Engineer: The target is a plasmid stabilization protein from Micrococcales: MTARRVVSTRRADEDIVRALEGYLEAEAREAASDLIQALQDARDLLSMHPSLGSARHAAETGILELRSLALRRFPFILFYTDDADAVRIHRVLHSSRDLPAELTGD

The starting antibody Fv, numbered sequentially along each chain, is: VH: QVQLVQSGAEVKKPGASVKVSCKASGYTSTRYYMHWVRQAPGQGLEWMGEIRSRHDRRNYNEKFNTRVTMTRDTSTSTVYMELSSLRSEDTAVYYCVLEEIKDPTYAEYYWGQGTTVTVSS VL: DIQLTQSPSFLSASVGDRVTITCSASTSIYNLEWYQQKPGKAPKLLIYTADNLESGVPSRFSGSGSGTEFTLTISSLQPEDFATYYCHQLSINTATFGQGTKLEIK

Folding the sequences together gives this model.
């Protein structure tokens, strides 16, 4: 099994910063540390298993190659595609958001 | 095979304390949570709290926060739940539950056999 | 804290029926699980992350929903499906069970 390169977009990085800031503002430093670790583990998982994520959001967004990976203990979903050059994480969104709007917007 | 073996049934009087043990074996992950869940006769499941394999972190349900203590003895792979100031409504089956983290999206759950605690005058 | 309310609390149905149980959350959640518990037995996981079938669980079980409203469906009830069903949410700091739905055979 060949590991795939995993990259994140600028927007995904901004999503991650926003998520971490939420925990830090609530003085939940251990949860923020756990989220960082969960995100790193998710990147490692996608590197080895890029097809693991769910395609269930593809139809409602109209993005056929879109996959999603929900973190077990955090309310965040990684939205990614398995592109020719890399597995590309496009967004990291809170599950309470209007996901179709967030994924198809600007 | 993962096995969780709990200590035996207890009969207690109101105001006493009970300490239930749960010995875990056969798991391979270094990352896990040990939960305690109870069920009173004819009632639903009630989460009491958890202890994490790393950082000795504990989270308790607010309902029990002042009466429950969870501890771990790593040398024996045993987790303990102590409930103090017992009342008749604490009569229940107490389960330990191992949440063995496999990856950030999936964990396997293993349940102990349950420990019946009866609180009666 | 997050509260989960199941509906109905009690359900009587016949073998072969399609059965639907709902779970309402007090806030938007994403990691909703469904458990089955038979008398004298520990609970068994059926569904994780709202709609993923646990390994070894019959395909007649399915889960759906997002946000605050979730559904467990049994497409064709079998005699062994007599049980109490619980929804459950898990987060970094807490876990919550619904009050349960007791399913009896008519």
């Amino acid at each position: 099994m060949t590991a795939r390169r995993v990259v994140s977009t600028r927007r995904a990085d901004e999503d991650i910063v926003r998520a971490l800031e939420g925990y830090l503002e609530a003085e939940a430093r251990e949860a923020a540390s756990d989220l960082i670790q969960a995100l790193q583990d998710a990147r490692d998982l996608l590197s080895m298993h890029p097809s693991l994520g769910s395609a269930r959001h593809a139809a409602e967004t109209g993005i056929l190659e879109l996959r999603s990976l929900a973190l077990r203990r955090f309310p965040f979903i990684l939205f990614y595609t398995d592109d020719a050059d890399a597995v590309r994480i496009h967004r990291v969104l809170h599950s309470s958001r209007d996901l179709p709007a967030e994924l198809t917007g600007d | 095979q993962v096995q969780l073996v709990q200590s035996g049934a207890e009969v207690k009087k109101p105001g006493a304390s009970v300490k239930v043990s749960c010995k875990a074996s056969g798991y391979t992950s270094t990352r896990y949570y040990m939960h305690w869940v109870r069920q009173a006769p004819g009632q639903g499941l009630e989460w009491m709290g958890e202890i994490r394999s790393r950082h000795d972190r504990r989270n308790y349900n607010e309902k029990f926060n002042t009466r429950v203590t969870m501890t771990r003895d790593t040398s024996t792979s045993t987790v303990y739940m102590e409930l103090s100031s017992l009342r008749s409504e604490d009569t229940a089956v107490y389960y330990c539950v191992l949440e063995e983290i496999k990856d950030p999206t999936y964990a396997e759950y293993y349940w102990g056999q349950g420990t019946t605690v009866t609180v009666s005058s | 804290d997050i509260q989960l309310t199941q509906s109905p609390s009690f359900l009587s149905a016949s073998v072969g029926d399609r059965v639907t149980i709902t779970c309402s959350a007090s806030t938007s959640i994403y990691n909703l699980e469904w458990y089955q518990q038979k008398p004298g037995k520990a609970p068994k996981l059926l569904i994780y992350t709202a709609d993923n079938l646990e390994s070894g669980v019959p395909s007649r079980f399915s889960g759906s929903g997002s946000g605050t409203e979730f559904t467990l469906t049994i497409s064709s009830l079998q005699p062994e499906d007599f049980a109490t069903y619980y929804c459950h949410q898990l987060s970094i700091n807490t876990a919550t069970f619904g009050q349960g739905t007791k399913l009896e055979i008519k």

Analyst: Every structure and effect on binding here is predicted, not measured.

Engineer: What happens with VH Pro104Ile, VH Tyr109Leu and VL Tyr30Phe?

Analyst: The variant ranks far lower than the start and has no reliable pose. Originally, VH Pro104 rests against target Asp41, Ala42 and Leu45, VH Tyr109 hydrogen-bonds to target Arg72, and VL Tyr30 bonds to the backbone of target Arg73 and Phe74. Losing the rigid proline or either hydroxyl could matter, but the effects are inseparable.

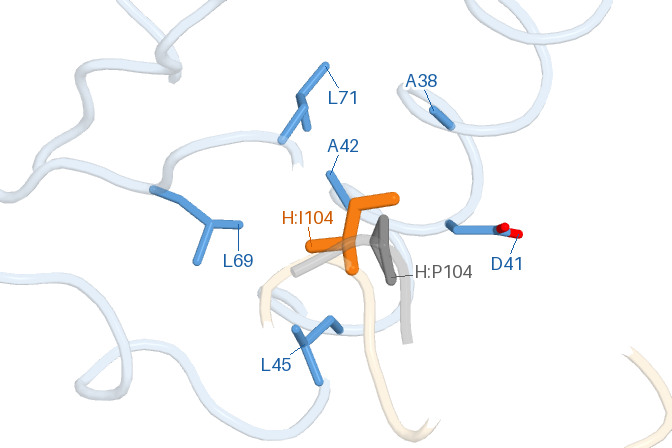
VH Pro104Ile near target Asp41, Ala42 and Leu45, with the old side chain gray, the new one orange and target residues blue. In every panel, a dashed line is a polar contact in that particular model; a bond that most other predictions lack is treated as absent in the text.

Engineer: What about VH Ala107Gln with VL Ile92Val?

Analyst: This is a far poorer predicted binder, with no dependable placement. In the start, VH Ala107 lies against target Arg72, and VL Ile92 against target Ala31, Asp34 and Phe74. Glutamine may crowd the arginine, while valine offers less packing surface.

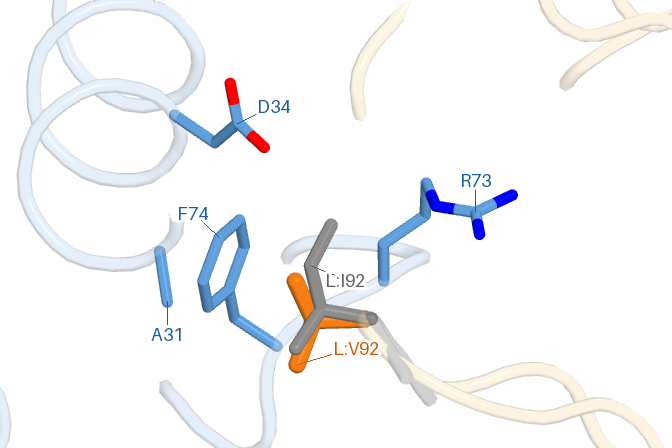
VL Ile92Val beside target Ala31, Asp34, Arg73 and Phe74.

Engineer: And VH Tyr33Asp, VL Asp51Ser and VL Ile92Ser?

Analyst: That ranks lower than the start. VH Asp33 swaps packing against target Arg73 for a salt bridge, but VH Arg52 now brings its own positive charge near that arginine. VL Ser51 loses the bridge to target Arg56, and VL Ser92 keeps only the contact with target Phe74. The losses apparently outweigh the new charge pair.

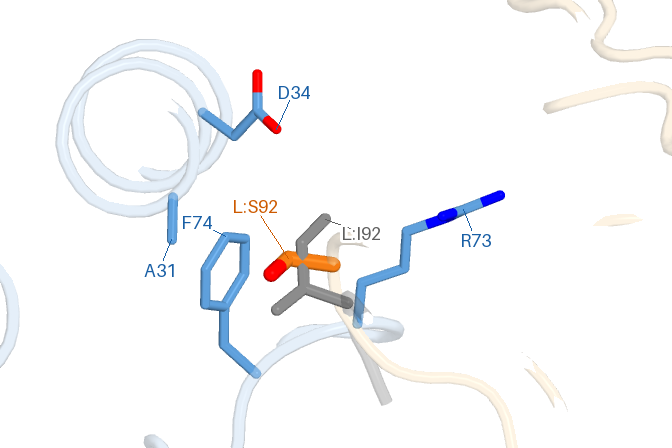
VL Ile92Ser near target Ala31, Asp34, Arg73 and Phe74.

Engineer: How do VH Arg57Asn, VH Asp103Tyr and VL Tyr30Arg fare?

Analyst: They make a poorer predicted binder. VH Asn57 touches target Glu30 without the former salt bridge, and VH Tyr103 meets target Leu45 as aspartate does. VL Arg30 shifts toward target Ala70 and Arg72, making backbone hydrogen bonds, while VL Asp51 loses its bridge to target Arg56. Extra positive charge may suit this arginine-rich surface badly.

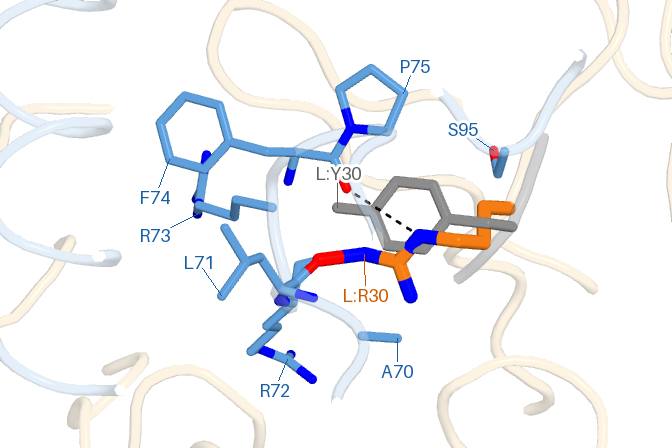
VL Tyr30Arg beside target Ala70 through Pro75 and Ser95.

Engineer: What do VH Arg54Lys and VH Arg57Lys do?

Analyst: The variant ranks higher and replaces the start as the working design. In CDR-H2, Lys54 grazes target Asp34, where arginine has no steady contact, and Lys57 preserves the packing and salt bridge with target Glu30. Lysine's smaller charged tip may fit this acidic helix better, though such modest contact changes explain little.

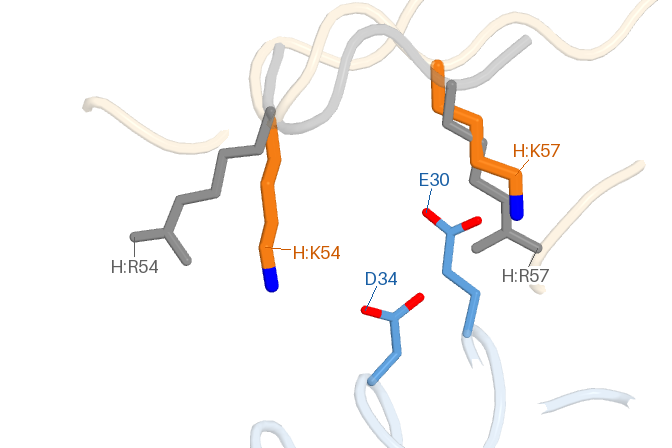
VH Arg57Lys and Arg54Lys near target Glu30 and Asp34.

Engineer: From there, what about VH Lys102Ile, VL Tyr30Glu and VL Asn93Asp?

Analyst: The ranking is essentially unchanged, so the working design stays. Its VL Tyr30 only brushes target Ser95, whereas Glu30 forms a salt bridge with target Arg56, hydrogen-bonds to target His57 and contacts target Ala70 and Ile77. The other two positions make no steady contact before or after. The contacts leave the lack of gain unexplained.

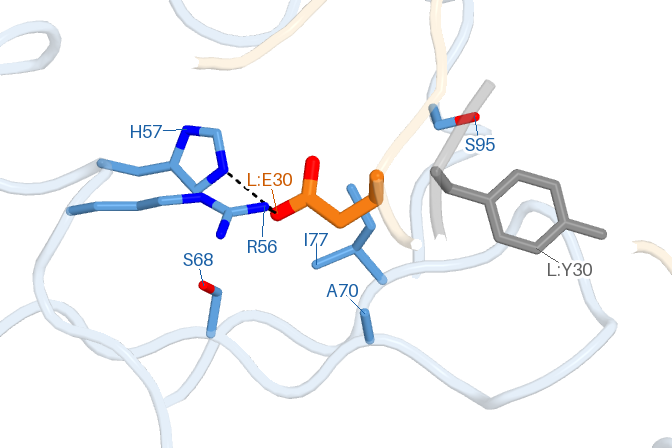
VL Tyr30Glu near target Arg56, His57, Ala70 and Ile77, with the old binder laid onto the new pose.

Engineer: And VH Asp103Glu, VL Tyr30Trp and VL Leu90Pro?

Analyst: It ranks far lower, without a trustworthy pose. In the working design, VL Leu90 sits against target Arg72 and Arg73, and VH Asp103 against target Leu45. Proline could distort CDR-L3, although the bulkier tryptophan or longer glutamate could also contribute.

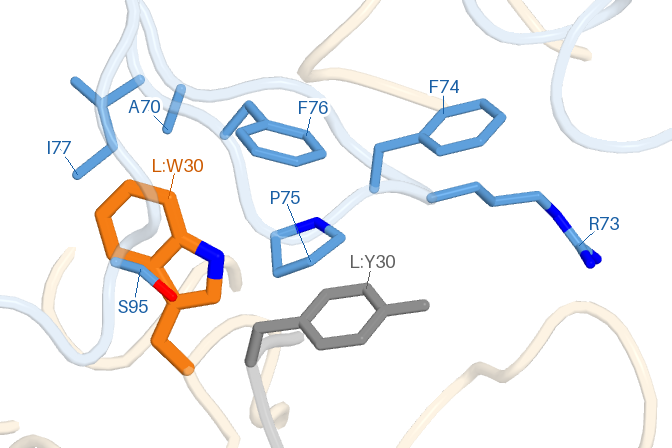
VL Tyr30Trp laid onto the earlier design's pose, near target Ala70, Arg73 through Ile77, and Ser95.

Engineer: What comes of VH Tyr106Gln, VL Asn52Leu and VL Leu90Arg?

Analyst: A far poorer predicted binder, whose placement is uncertain. Beforehand, VH Tyr106 and VL Asn52 only skim target Arg72 and Arg56, respectively. Arginine at VL 90 would put positive charge beside target Arg72 and Arg73, so repulsion is plausible, though not isolated.

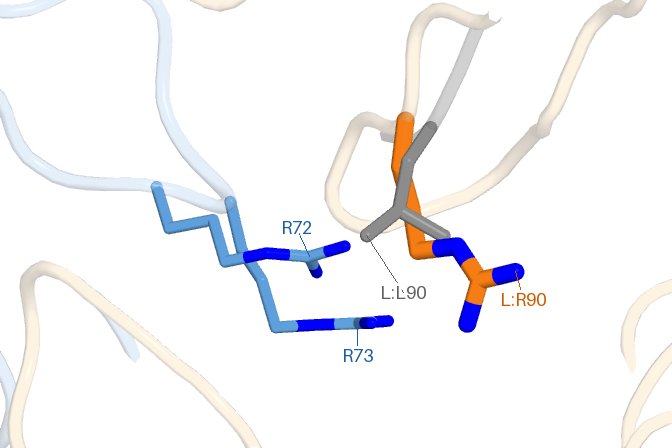
VL Leu90Arg beside target Arg72 and Arg73.

Engineer: How about VH Lys57Arg with VL Ile92Thr?

Analyst: The pair ranks lower than the working design. The restored VH Arg57 only grazes target Glu30 and Asp34, losing lysine's salt bridge. VL Thr92 still hydrogen-bonds with target Arg73 but gives up isoleucine's packing against target Phe74. Either loss could be responsible.

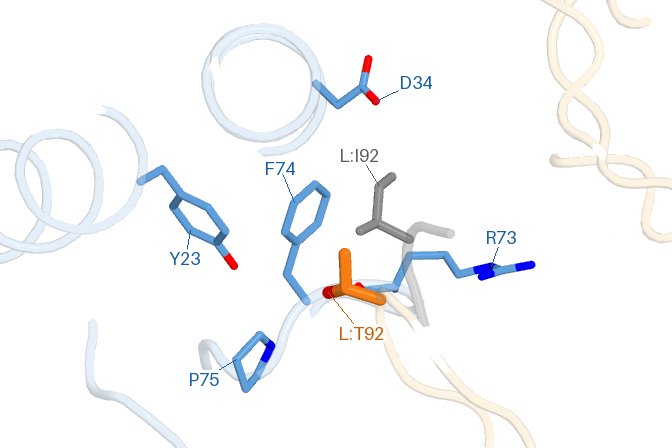
VL Ile92Thr near target Asp34, Arg73 and Phe74.

Engineer: And VH Tyr106Asn with VL Asn31His?

Analyst: That is a poorer predicted binder. VH 106 stays in marginal contact with target Arg72. VL His31 trades asparagine's bond to the target Arg72 backbone for bonds to the target Leu71 and Phe74 backbones, and adds packing against target Ala70 and Arg72. These contacts offer no clear reason for the drop.

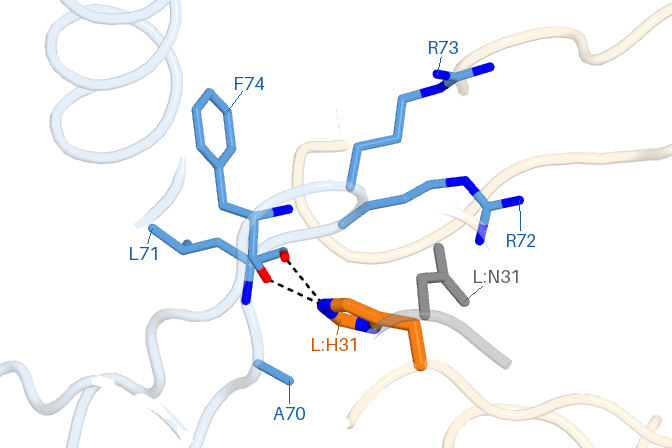
VL Asn31His beside target Ala70 through Phe74.

Engineer: What happens with VH Tyr109Glu and VL Ile92Thr?

Analyst: This is a better predicted binder, and both replacements enter the working design. VH Glu109 makes a salt bridge with target Arg72 in place of tyrosine's hydrogen bond and packing. VL Thr92 again bonds with target Arg73 and loses target Phe74. Since threonine also appears in a lower-ranked variant, the new charge pair is the likelier cause, though neither replacement is seen alone.

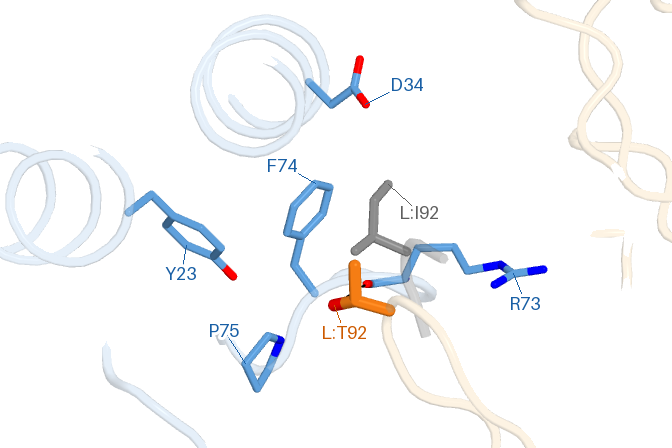
VL Ile92Thr among target Tyr23, Asp34, Arg73, Phe74 and Pro75.

Engineer: What about VH Tyr33Asn, VL Tyr30Glu and VL Ser91Gly?

Analyst: The variant ranks higher, and all three carry forward. VL Tyr30 by now bonds to target His57 and lies against target Ala70 and Ile77; glutamate keeps those contacts, sheds others and adds a salt bridge to target Arg56. VH Asn33 largely withdraws from target Arg73, while VL Gly91 keeps its backbone bond there.

The gain comes despite VH Arg31 and Arg52 losing bridges to target Asp41 and Asp34. VL Glu30 also appears in the earlier tie, so any benefit from it may depend on the accompanying replacements.

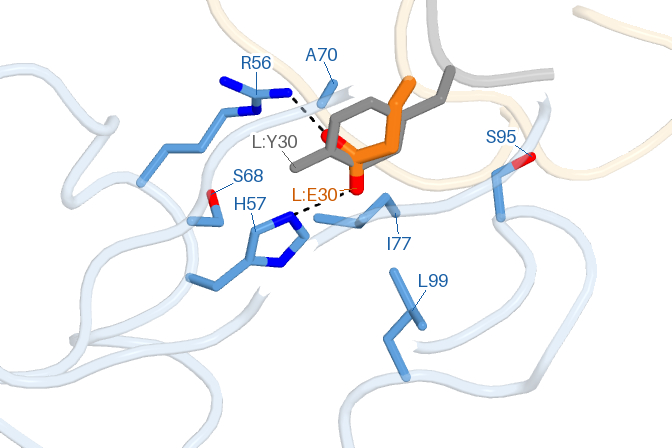
VL Tyr30Glu beside target Arg56, His57, Ala70 and Ile77.

Engineer: How do VL Ser28Gln, VL Thr49Leu and VL Leu90Phe compare?

Analyst: They rank about level with the working design and are not kept. VL Gln28 extends serine's backbone bonding from target Ser95 to target Ser96 and Arg97. VL Phe90 contacts target Arg72 as well as Arg73, and VL 49 remains peripheral. VH His55 loses a hydrogen bond to target Glu30, possibly offsetting the additions.

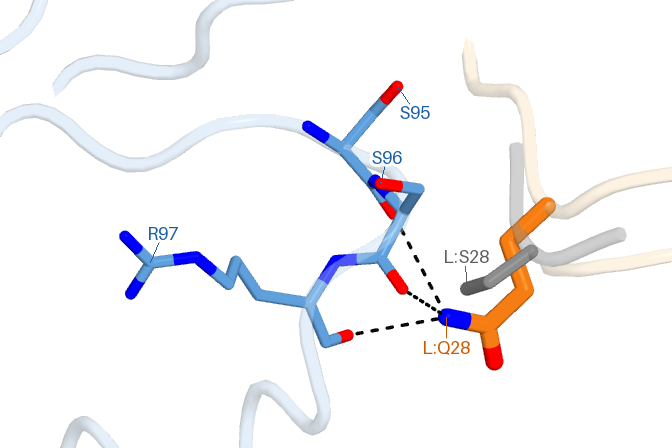
VL Ser28Gln near target Ser95, Ser96 and Arg97.

Engineer: And VH Lys54Pro, VH Asp103Ala and VL Ser28Glu?

Analyst: Together they rank far lower. VH Pro54 loses the salt bridge that lysine now makes with target Asp34, and VH Ala103 no longer reaches target Leu45. VL Glu28 merely brushes the target Ser95 loop that serine bonds to. Weakening three separate patches probably adds up.

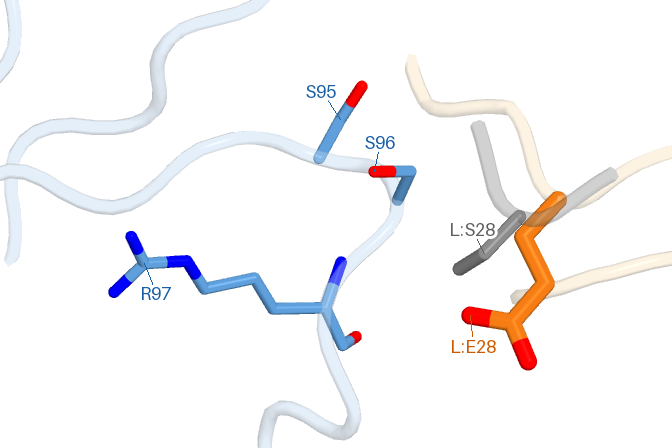
VL Ser28Glu beside target Ser95, Ser96 and Arg97.

Engineer: What about VH Asp103Phe, VH Thr105Ile and VL Ser28Asn?

Analyst: The result is a far poorer predicted binder. VH Phe103 still meets target Leu45, VH Ile105 reaches it as well as target Leu69, and VL Asn28 adds bonds along the target Ser95 loop. VH Pro104 loses target Ala42 and VH His55 loses target Glu30, but the VH Arg31 and Arg52 bridges return. The contacts do not account for so large a fall.

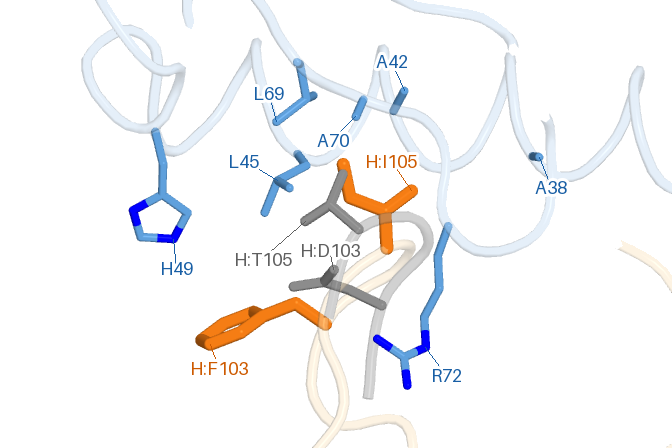
VH Thr105Ile and Asp103Phe near target Ala42, Leu45 and Leu69.

Engineer: And VH Ala107Gln with VL Leu90Asp?

Analyst: That ranks far lower, and no convincing pose emerges. VH Ala107 and VL Leu90 otherwise lie against target Arg72 and Arg73, respectively. Aspartate offers a complementary charge but may sacrifice needed packing, while glutamine may again be too large.

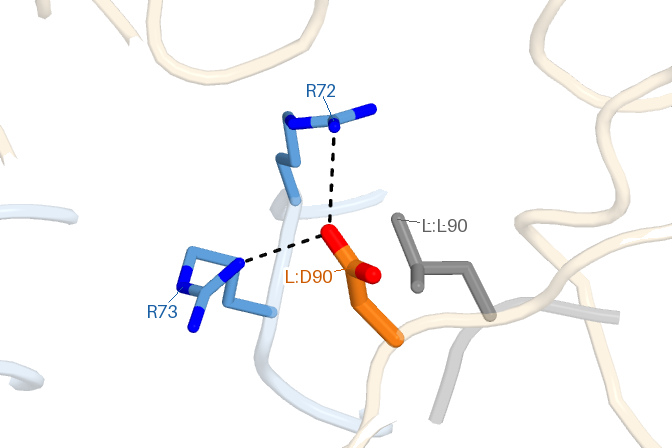
VL Leu90Asp beside target Arg72 and Arg73.

Engineer: Which design is best overall?

Analyst: The one carrying VH Tyr33Asn, Arg54Lys, Arg57Lys and Tyr109Glu, plus VL Tyr30Glu, Ser91Gly and Ile92Thr. It is a far better predicted binder than the start, with moderate confidence in its modelled interface: VH: QVQLVQSGAEVKKPGASVKVSCKASGYTSTRYNMHWVRQAPGQGLEWMGEIRSKHDKRNYNEKFNTRVTMTRDTSTSTVYMELSSLRSEDTAVYYCVLEEIKDPTYAEEYWGQGTTVTVSS VL: DIQLTQSPSFLSASVGDRVTITCSASTSIENLEWYQQKPGKAPKLLIYTADNLESGVPSRFSGSGSGTEFTLTISSLQPEDFATYYCHQLGTNTATFGQGTKLEIK

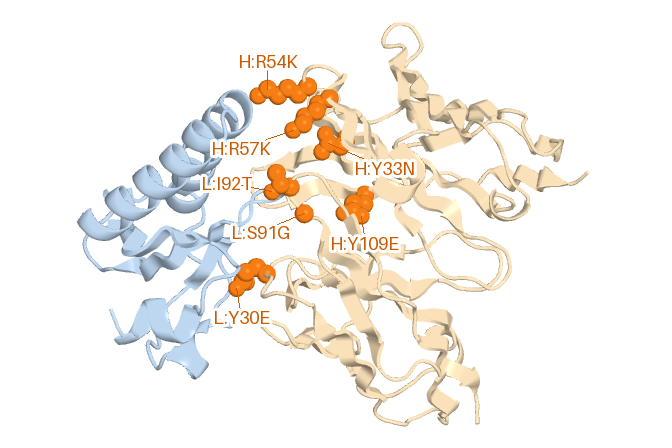
The final complex, with the target pale blue, the binder pale orange and side chains that differ from the start as orange spheres.

Engineer: What does this target want from a binder?

Analyst: The predictions favor acidic side chains around its arginines: VH Glu99, VH Glu109 and VL Glu33 at target Arg72, VH Glu50 and Glu99 at target Arg73, and VL Glu30 and Asp51 at target Arg56. Near the helix bearing target Glu30 and Asp34, they favor lysines at VH 54 and 57, though only the former has a salt bridge in the final model.

Packing comes from VH Asp103, Pro104 and Thr105 across target Leu45 and Leu69, a small alanine at VH 107, and leucine or perhaps phenylalanine at VL 90. VL Gly91 and Thr92 hydrogen-bond with target Arg73, and VL Ser28 with target Ser95.

The predictions argue against charge or proline at VL 90, glutamine at VH 107, arginine at VL 30, and disturbing VH 103 to 105. Each warning rests on combined replacements, and extra contacts alone do not ensure a higher rank.